# Substitutions in a minibinder against 7-cyano-7-deazaguanine synthase

The target is 7-cyano-7-deazaguanine synthase from a Nitrospirota bacterium.

Target sequence: MKGKNMKEGIVIYSGGLDSTVLLSKVCAANSNVSALHFCYGQKHNDRELQAALNVCTQLNVYMQIIELDFTAWGFKSELLSAQGNIPEREYNEEDLKKTVVPFRNGIMISIAAGIAASRGADVVHIGAHSDDHAVYPDCRPDFLWNMCTAIVHGTDMKVRLEFPFFEKSKTDIVKIGADLGAKMHLSYSCYNGGELHCGVCSTCRARKEAFHLADVVDSTEYEN

Starting binder sequence: MLAKRKLKIKGYDVTLTYYKSDYSSNKEVSANDEDGELPLPADVDLEKVIRNIYGDAEDYTEEDVEELIEVFEKAQELAKEFAEEVDNQ

Folding the sequences together gives this model.
């Protein structure tokens, strides 16, 4: 299909590795792209936001910031800055379950779809991928396909959801990013939110492994 | 389980996708553009969706849009057949 879409495409954009590759991929196919960045009290919020702003500036992409007060609404997760420590041991499902913000993707996608409908955009993009399926139900194709159907119907066929990475591993995403010349070195994905990637949290370990398995040079600065 | 089949319909590259959940009895079929970047659910009004995506695009004539509608309608039929083939293996 030709990628000549006259309507705006919206990318749910965290500033992390996966969404940075997603943003680069979408921009390669569509000249009318904007990003939505969600601030919801995550521990790494300041660094994530700075990375997202930097990437969007370099790509000349407008980024809208949406603030959500999950803690005040009663959400519990070790990812939220008021509620606990990010695990510093080997990646496993039990450790990742502690970082789950319940139904976060469903909430973000719903807001993005409403914004899209309101301003004439026709697609929302999200970077959910296969490595997260076991732990994060809102990253699974089960959810994403049904969410797309609901959005298409709920917007009278005007807005759809695209999730091009749903079958991809983080390694696959790094390969795609390298092929696109994506600014992966500018992304920030450390859950602890320090100036550098800590190198020991689950997402830093996954990042290191993804670059290694992809045989792509990882220029990320790690504390450890 | 994920199964995909790439093919051409009237010169357009299409991917048929069949997903069977590892976590429930859920099954999904879709016909997508190349590499699955336009996942159209099977139970939507394809004409309306395609016209919304392409109908105002400067490079597409009304004949092109009509052709795309036919392409995706055929692709949805083939996606359902593909799912049956996979299930009968």
């Amino acid at each position: 299909m030709k990628g000549k879409n006259m309507k705006e495409g919206i990318v749910i954009y965290s500033g992390g590795l996966d969404s940075t590759v997603l943003l680069s991929k979408v921009c390669a196919a569509n000249s009318n792209v904007s990003a939505l960045h969600f601030c919801y009290g995550q521990k790494h919020n300041d660094r994530e936001l700075q990375a997202a702003l930097n990437v969007c500036t370099q790509l000349n992409v407008y980024m809208q910031i949406i603030e959500l007060d999950f803690t005040a609404w009663g959400f519990k997760s070790e990812l939220l800055s008021a509620q606990g420590n990010i695990p510093e041991r080997e990646y496993n499902e039990e450790d990742l379950k502690k970082t789950v913000v319940p139904f976060r993707n469903g909430i973000m996608i719903s807001i993005a779809a409403g914004i899209a409908a309101s301003r004439g955009a026709d697609v929302v993009h999200i970077g959910a991928h296969s490595d997260d399926h076991a732990v994060y139900p809102d990253c699974r194709p089960d959810f994403l396909w049904n969410m797309c159907t609901a959005i298409v119907h709920g917007t009278d066929m005007k807005v759809r959801l695209e999730f091009p990475f749903f079958e991809k591993s983080k390694t696959d995403i790094v390969k795609i990013g390298a092929d696109l010349g994506a600014k992966m070195h500018l992304s920030y994905s450390c859950y602890n939110g320090g100036e550098l990637h800590c190198g020991v949290c689950s997402t830093c370990r996954a990042r290191k492994e993804a670059f290694h398995l992809a045989d792509v040079v990882d220029s990320t600065e790690y504390e450890n | 389980m994920l199964a995909k089949r790439k093919l051409k319909i009237k010169g357009y590259d299409v991917t048929l996708t069949y997903y069977k959940s590892d976590y429930s009895s859920n099954k999904e079929v879709s016909a997508n553009d190349e590499d699955g970047e336009l996942p159209l659910p099977a139970d939507v009004d394809l004409e309306k969706v395609i016209r919304n995506i392409y109908g105002d695009a400067e490079d597409y004539t009304e004949e092109d849009v009509e052709e795309l509608i036919e392409v995706f309608e055929k692709a949805q039929e083939l996606a359902k057949e593909f799912a049956e083939e996979v299930d009968n293996q």

All structures here are computed models, and the binding outcomes drawn from them are predictions rather than measurements.

## E28R and D45E

Relative to the starting binder, would E28R with D45E be expected to raise or lower binding?

Result: Lower it, most likely. In the binder's third strand, E28 lies against target W145 and hydrogen bonds to target N146, while loop residue D45 touches target M157. The mutant has no reliably modeled pose, so either the charge reversal or the longer acid could be responsible. The starting binder remains the template, the best design so far, on which the next mutant is built.

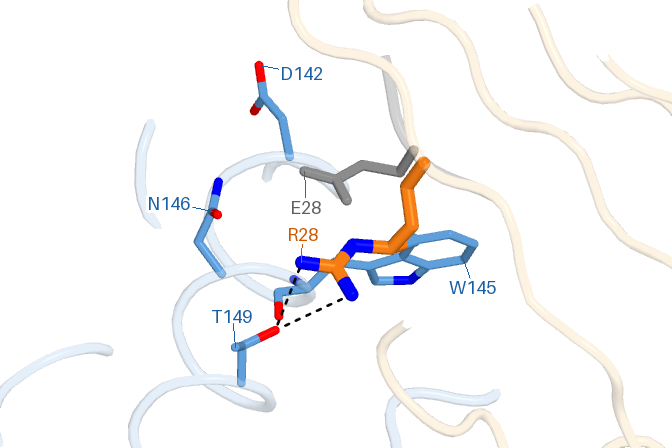
E28R near target D142, W145, N146 and T149, with the old side chain gray, the new one orange and target residues blue. Here and below, any dashes link polar atoms that lie close in one sampled model; some don't hold up in repeat predictions, and the text doesn't count them.

## I53Y and Y54F

Do I53Y and Y54F bring about stronger predicted binding than the template's?

Result: No, predicted binding weakens. In the binder's first helix, I53 rests against target R160, and Y54 grazes target M1 and K2. The mutant cannot be placed with confidence. A tyrosine ring may be too bulky at 53, though the hydroxyl removed at 54 could also matter.

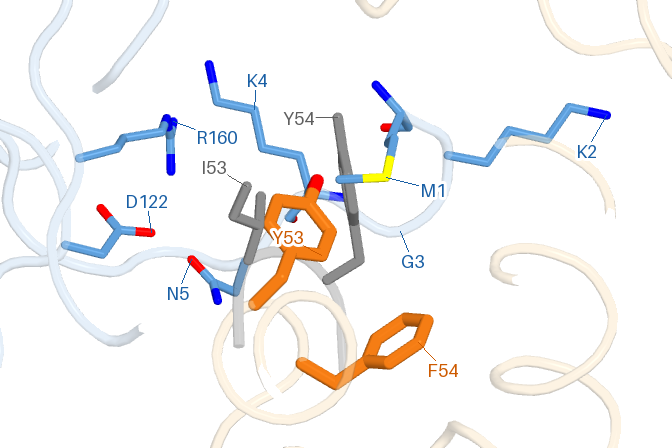
I53Y and Y54F, with target M1 through N5, D122 and R160.

## N26H and V49M

Is the N26H, V49M mutant predicted to bind less well than the template?

Result: No, it is predicted to bind better. In the first helix, V49 touches target M157, whereas the longer, flexible methionine reaches target V152 and R160. In the third strand, histidine at 26 turns a glancing contact with target D142 into a closer fit.

Binder S24 gains a hydrogen bond to target D142, although binder E28 and D43 lose theirs to target N146 and H153. Fuller packing plausibly outweighs those losses. Both substitutions enter the template.

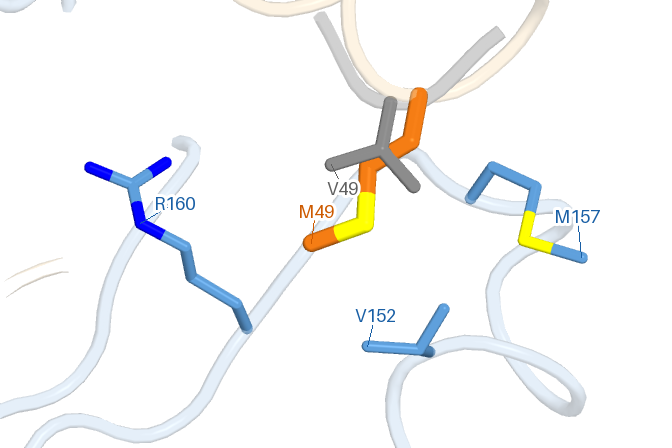
V49M, with target V152, M157 and R160.

## L2I, E28K and P41L

Do L2I, E28K and P41L confer improved recognition of the target in the model?

Result: No, predicted recognition worsens. Binder position 2, in the first strand, still meets target F166 and E167, and position 28 still meets target W145. In the fourth strand, leucine at 41 keeps proline's contact with target T149 and adds W145 and C148.

Elsewhere, binder S24 loses its hydrogen bond to target D142, and binder V44 leaves target M157. The substituted residues' own contacts do not explain the decline, and none can be blamed alone.

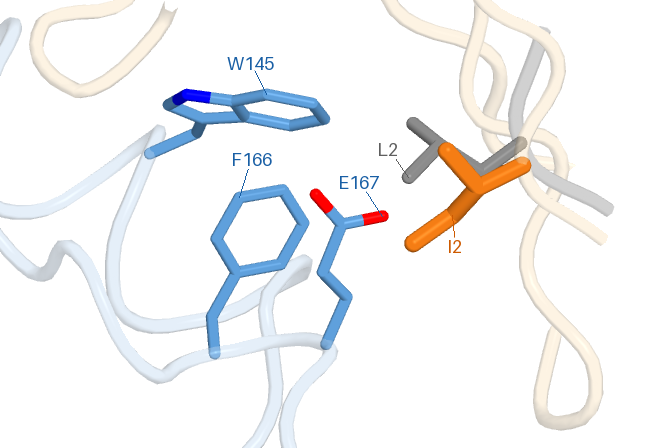
L2I, with target W145, F166 and E167.

## E37P and Y60F

Is the E37P, Y60F mutant likely to gain or lose affinity?

Result: Likely to lose affinity. In the fourth strand, E37 forms a salt bridge with target K25 but sits near the like charge of target E162. Proline instead lies against target W145, F163 and F166. Loop residue Y60 hydrogen bonds to the backbone of target K2 and G3, while phenylalanine, lacking the hydroxyl, makes no lasting contact. The new nonpolar packing apparently fails to repay the lost polar bonds.

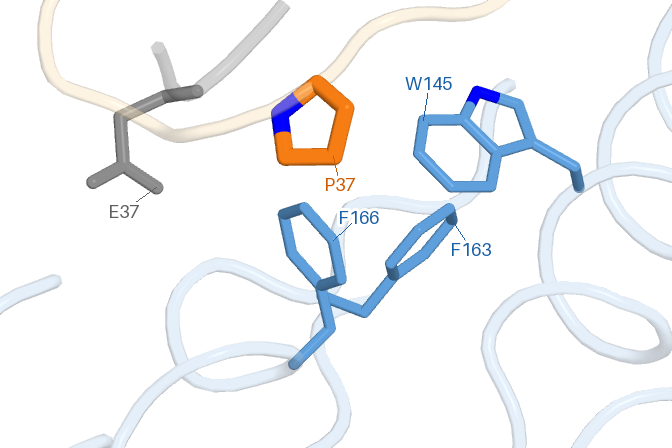
E37P, with target W145, F163 and F166.

## L38I and Y60F

Would the binder be expected to bind better or worse after L38I and Y60F?

Result: Far worse, the prediction suggests. In the template, fourth-strand L38 leans on target R160, and Y60 bonds to the backbone of target K2 and G3. No dependable pose emerges for the mutant. A second setback involving Y60F suggests that the hydroxyl matters, although isoleucine's branching near the backbone may also fit poorly at 38.

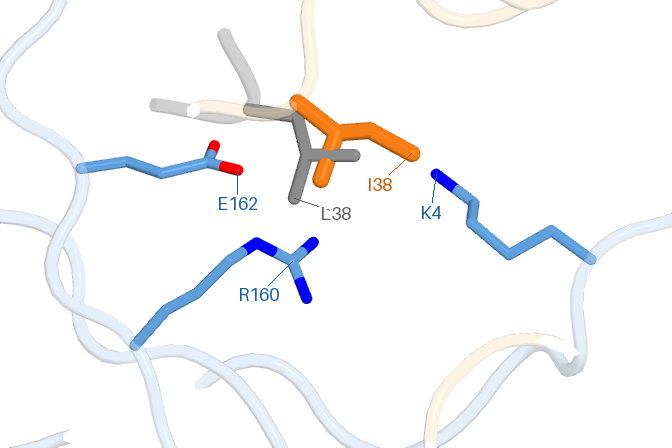
L38I, with target K4, R160 and E162.

## K27I, D43N and A79V

Relative to the template, would K27I, D43N and A79V be expected to raise or lower binding?

Result: Raise it, most likely. Third-strand position 27 goes from no lasting contact to brushing target W145. Loop residue D43 grazes target T149 and H153, and asparagine grazes only H153. Position 79, in the second helix, stays off the interface.

These light contacts explain little. Isoleucine suits strands, so the benefit may be indirect: binder H26 now meets target W145, and binder D33 touches target M1 and hydrogen bonds to its backbone. Meanwhile, binder Y19 loses its bond to target D142, and binder Y23 leaves target H133 and R140. All three substitutions are carried forward.

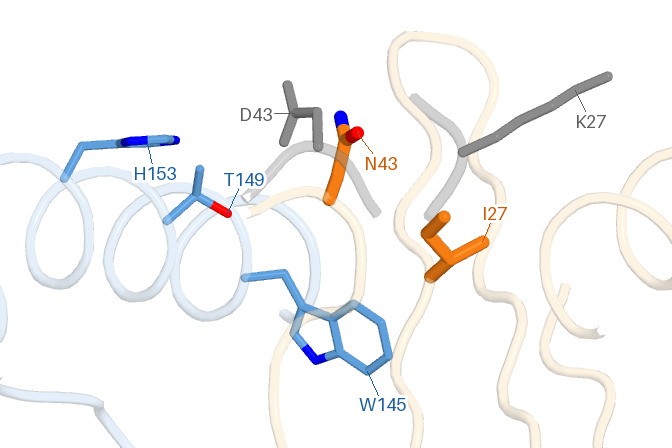
D43N and K27I, with target W145, T149 and H153.

## E28K and P39S

Do E28K and P39S bring about stronger predicted binding than the template's?

Result: Yes, stronger binding is predicted. In the fourth strand, P39 rests against target E162, whereas serine makes a backbone hydrogen bond to target R160. Replacing proline frees the backbone, which may let the strand settle more comfortably. Lysine at 28 lies against target W145, as glutamate does.

Binder I53 also gains contact with target D122, while binder K4 loses its salt bridge to target E167. Both substitutions join the template, with the credit unresolved between them.

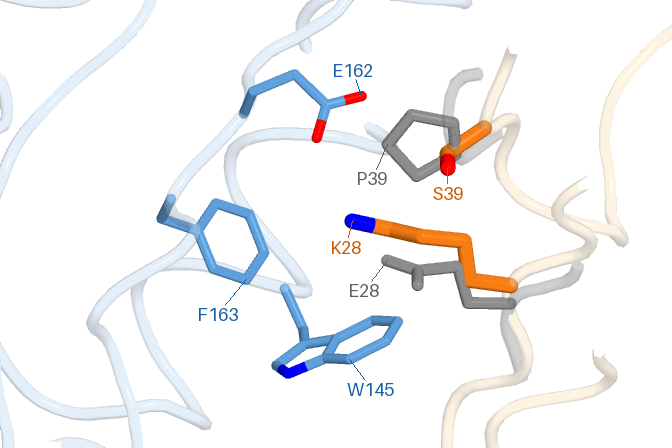
P39S and E28K, with target W145, E162 and F163.

## S39Y and N52M

Is the S39Y, N52M mutant predicted to bind less well than the template?

Result: Yes, it is predicted to bind far less well. Binder S39 bonds through its backbone to target R160. In the first helix, N52 hydrogen bonds to the backbone of target D156 and M157, and through its own backbone to target K7. The mutant has no trustworthy pose. Methionine cannot reproduce asparagine's side-chain bonds, and tyrosine may crowd position 39.

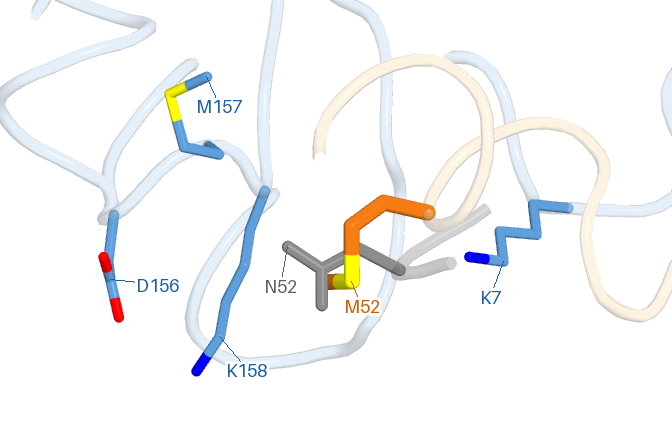
N52M, with target K7, D156, M157 and K158.

## Y19R and S39T

Do Y19R and S39T confer improved recognition in the model?

Result: No; predicted recognition is about the same. In the second strand, Y19 lies against target P141 and W145, and arginine exchanges that packing for a salt bridge with target D142. Threonine at 39 gives up the backbone bond to target R160 but touches target W145. The trades between polar and nonpolar contacts may roughly cancel, and the template stays as it is.

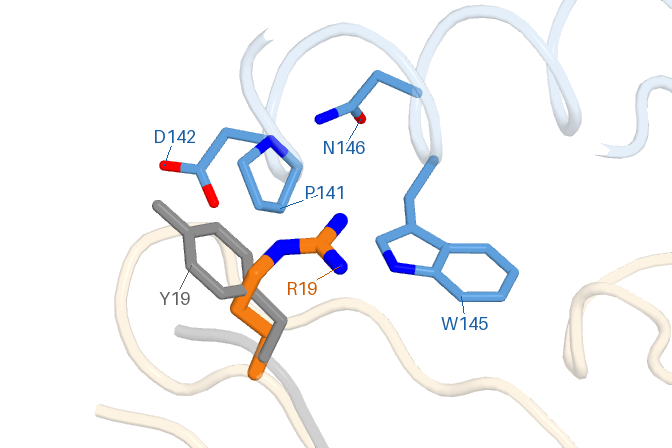
Y19R, with target P141, D142, W145 and N146.

## T17I and P41L

Is the T17I, P41L mutant likely to gain or lose affinity?

Result: Likely to gain affinity. Binder P41 touches target V152, whereas leucine spreads across W145, C148 and T149, a largely nonpolar stretch of target helix. Second-strand position 17 only brushes target W145 with either side chain. Binder L2 regains target F166, and binder L40 meets target R160.

Leucine makes the same contacts in the unsuccessful L2I, E28K, P41L mutant, so any benefit seems to depend on the surrounding sequence, and T17I may contribute. Both substitutions enter the template.

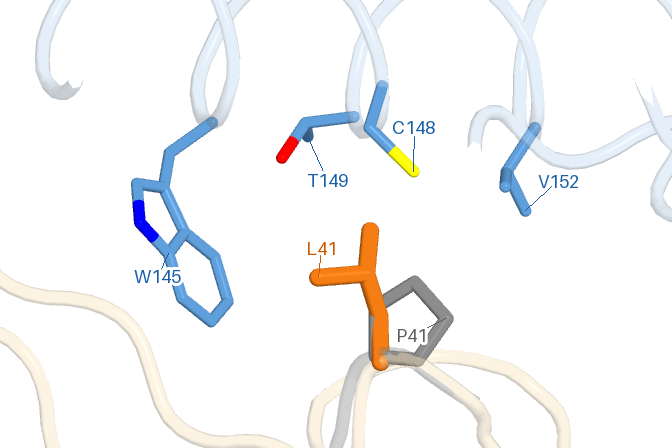
P41L, with target W145, C148, T149 and V152.

## K28Q and N52K

Would the binder be expected to bind better or worse after K28Q and N52K?

Result: Much worse, according to the prediction. In this template, K28 lies on target W145 and forms a salt bridge with target E162. Binder N52 bonds to the backbone of target D156 and M157 and touches target K158. The mutant's placement is uncertain, but glutamine cannot supply the salt bridge, and lysine at 52 would put a long, positive side chain beside a target lysine. Either change could hurt.

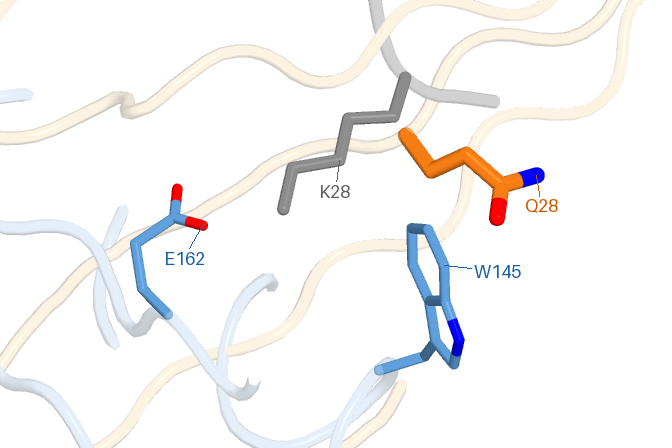
K28Q, with target W145 and E162.

## E37D, K48F and Y60S

Relative to the template, would E37D, K48F and Y60S be expected to raise or lower binding?

Result: Lower it sharply, most likely. Binder E37 only grazes target M1, but first-helix K48 pairs with the charge of target D156 and touches target M157. Binder Y60 rests on target K2 and bonds to its backbone. No reliable pose is found for the mutant. Phenylalanine removes the charge at 48 and serine lacks tyrosine's reach at 60, making these the likelier causes.

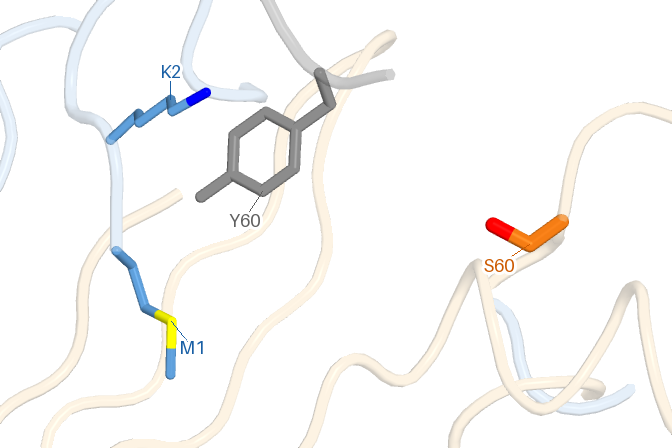
Y60S, with target M1 and K2.

## L2I, V44T and F82L

Do L2I, V44T and F82L bring about stronger predicted binding than the template's?

Result: No; predicted binding roughly matches it. Isoleucine at 2 keeps target F166 and adds target E167. Loop residue V44 touches target V152 and M157, while the similarly shaped but more polar threonine retains only V152. Second-helix position 82 makes no lasting contact either way. These conservative changes seem tolerated together, but are not carried forward.

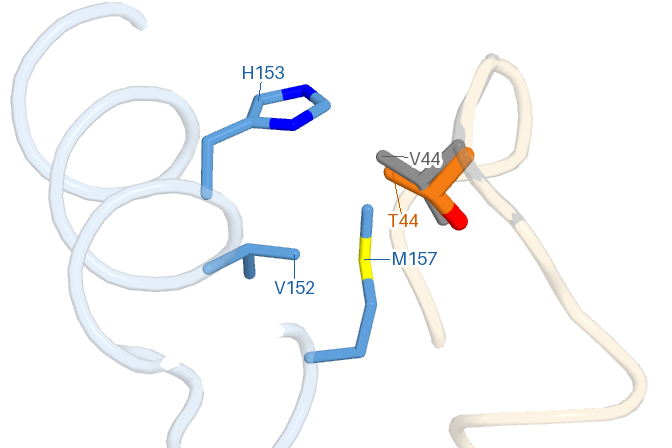
V44T, with target V152, H153 and M157.

## A31P and D56S

Is the A31P, D56S mutant predicted to bind less well than the template?

Result: Yes, predicted binding is much weaker. Third-strand A31 merely brushes target M1, and loop residue D56 has no stable target contact. The mutant cannot be positioned reliably, and these contacts do not explain why. Proline within a strand removes a backbone hydrogen bond donor and may distort the binder's sheet.

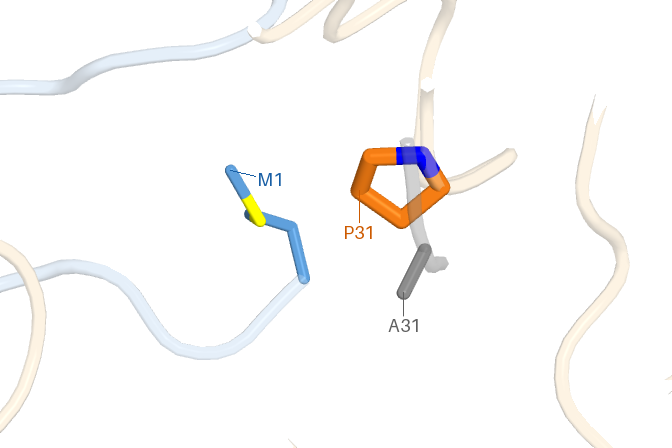
A31P, with target M1.

## Y23F and L40P

Do Y23F and L40P confer improved recognition in the model?

Result: No, predicted recognition worsens greatly. Loop position 23 grazes target D142 with either ring. Fourth-strand L40 lies against target R160, and proline loses that contact.

Binder D33 and Y60 also lose their bonds to the backbone of target M1 and K2, and binder L68 leaves target M1. A restored salt bridge between binder K4 and target E167 does not compensate. Proline plausibly disturbs the strand and loosens the hold on the target's N-terminus.

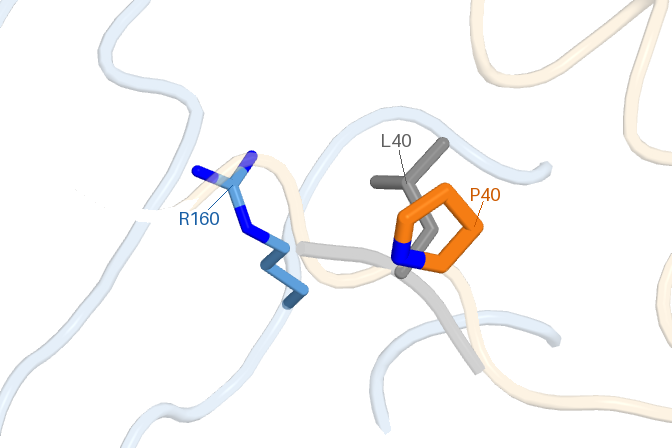
L40P, with target R160.

## I17F and G36V

Is the I17F, G36V mutant likely to gain or lose affinity?

Result: Likely to lose affinity. Fourth-strand G36 makes a backbone-to-backbone hydrogen bond with target M1, which valine loses, perhaps because its side chain prevents a close approach. Binder Y12 loses its packing against target M1, and binder D33 its hydrogen bond there. Phenylalanine at 17 also gives up isoleucine's light touch on target W145.

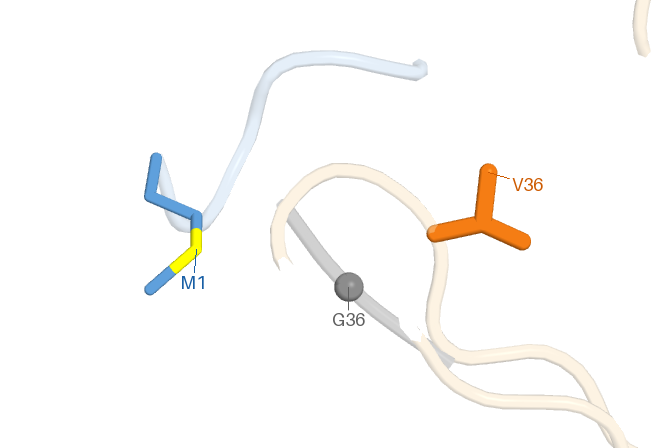
G36V, with target M1.

## L38D, L40W and E58G

Would the binder be expected to bind better or worse after L38D, L40W and E58G?

Result: Far worse, the model suggests. Fourth-strand L38 and L40 rest against target M1 and R160 respectively, while loop residue E58 skims target N5. The mutant has no convincing pose. Aspartate would put a charge against methionine, and tryptophan may be too large at 40, though a more flexible loop could also contribute.

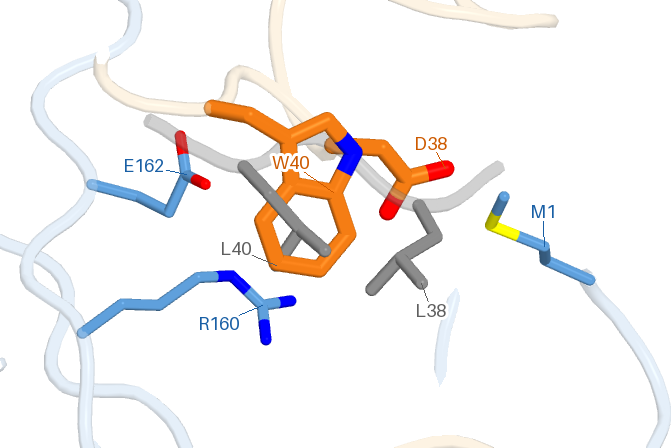
L38D and L40W, with target M1, R160 and E162.

## The resulting binder

The best design overall is the template formed by adding T17I and P41L. It also carries N26H, K27I, E28K, P39S, D43N, V49M and A79V. It is predicted to bind far better than the starting binder, and its interface is modeled with confidence.

Final binder sequence: MLAKRKLKIKGYDVTLIYYKSDYSSHIKVSANDEDGELSLLANVDLEKMIRNIYGDAEDYTEEDVEELIEVFEKAQELVKEFAEEVDNQ

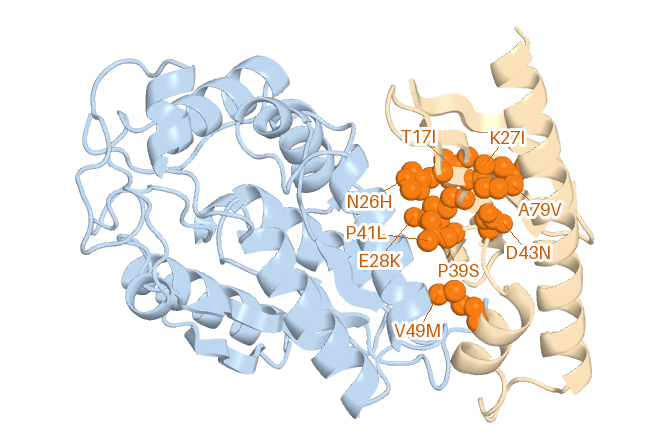
The whole final complex, with the target pale blue, the binder pale orange and side chains that differ from the start as orange spheres.

## What does this target want from a binder?

The predictions favor nonpolar coverage of the target surface running from W145 through V152 to M157 and R160. Leucines at binder positions 40 and 41 and methionine at 49 supply much of it, with binder Y19, H26 and K28 gathered around target W145. Because every mutant combines substitutions, preferences at single positions remain inferences.

Around that patch, the favored polar groups are lysines at binder 28 and 48 for target E162 and D156, asparagine at 52 for the target backbone, and serines at 21 and 24 for target D142. The target's N-terminus is held by a glycine at binder 36, an aspartate at 33, a leucine at 38 and a tyrosine at 60.

The predictions tolerate conservative changes at binder 2 and 44, and arginine at 19 together with threonine at 39. They favor keeping 39 small, and disfavor mutants that put proline at 31 or 40, add bulk at 36, 40 or 53, place a charge at 38, or remove the polar groups at 28, 48, 52 and 60.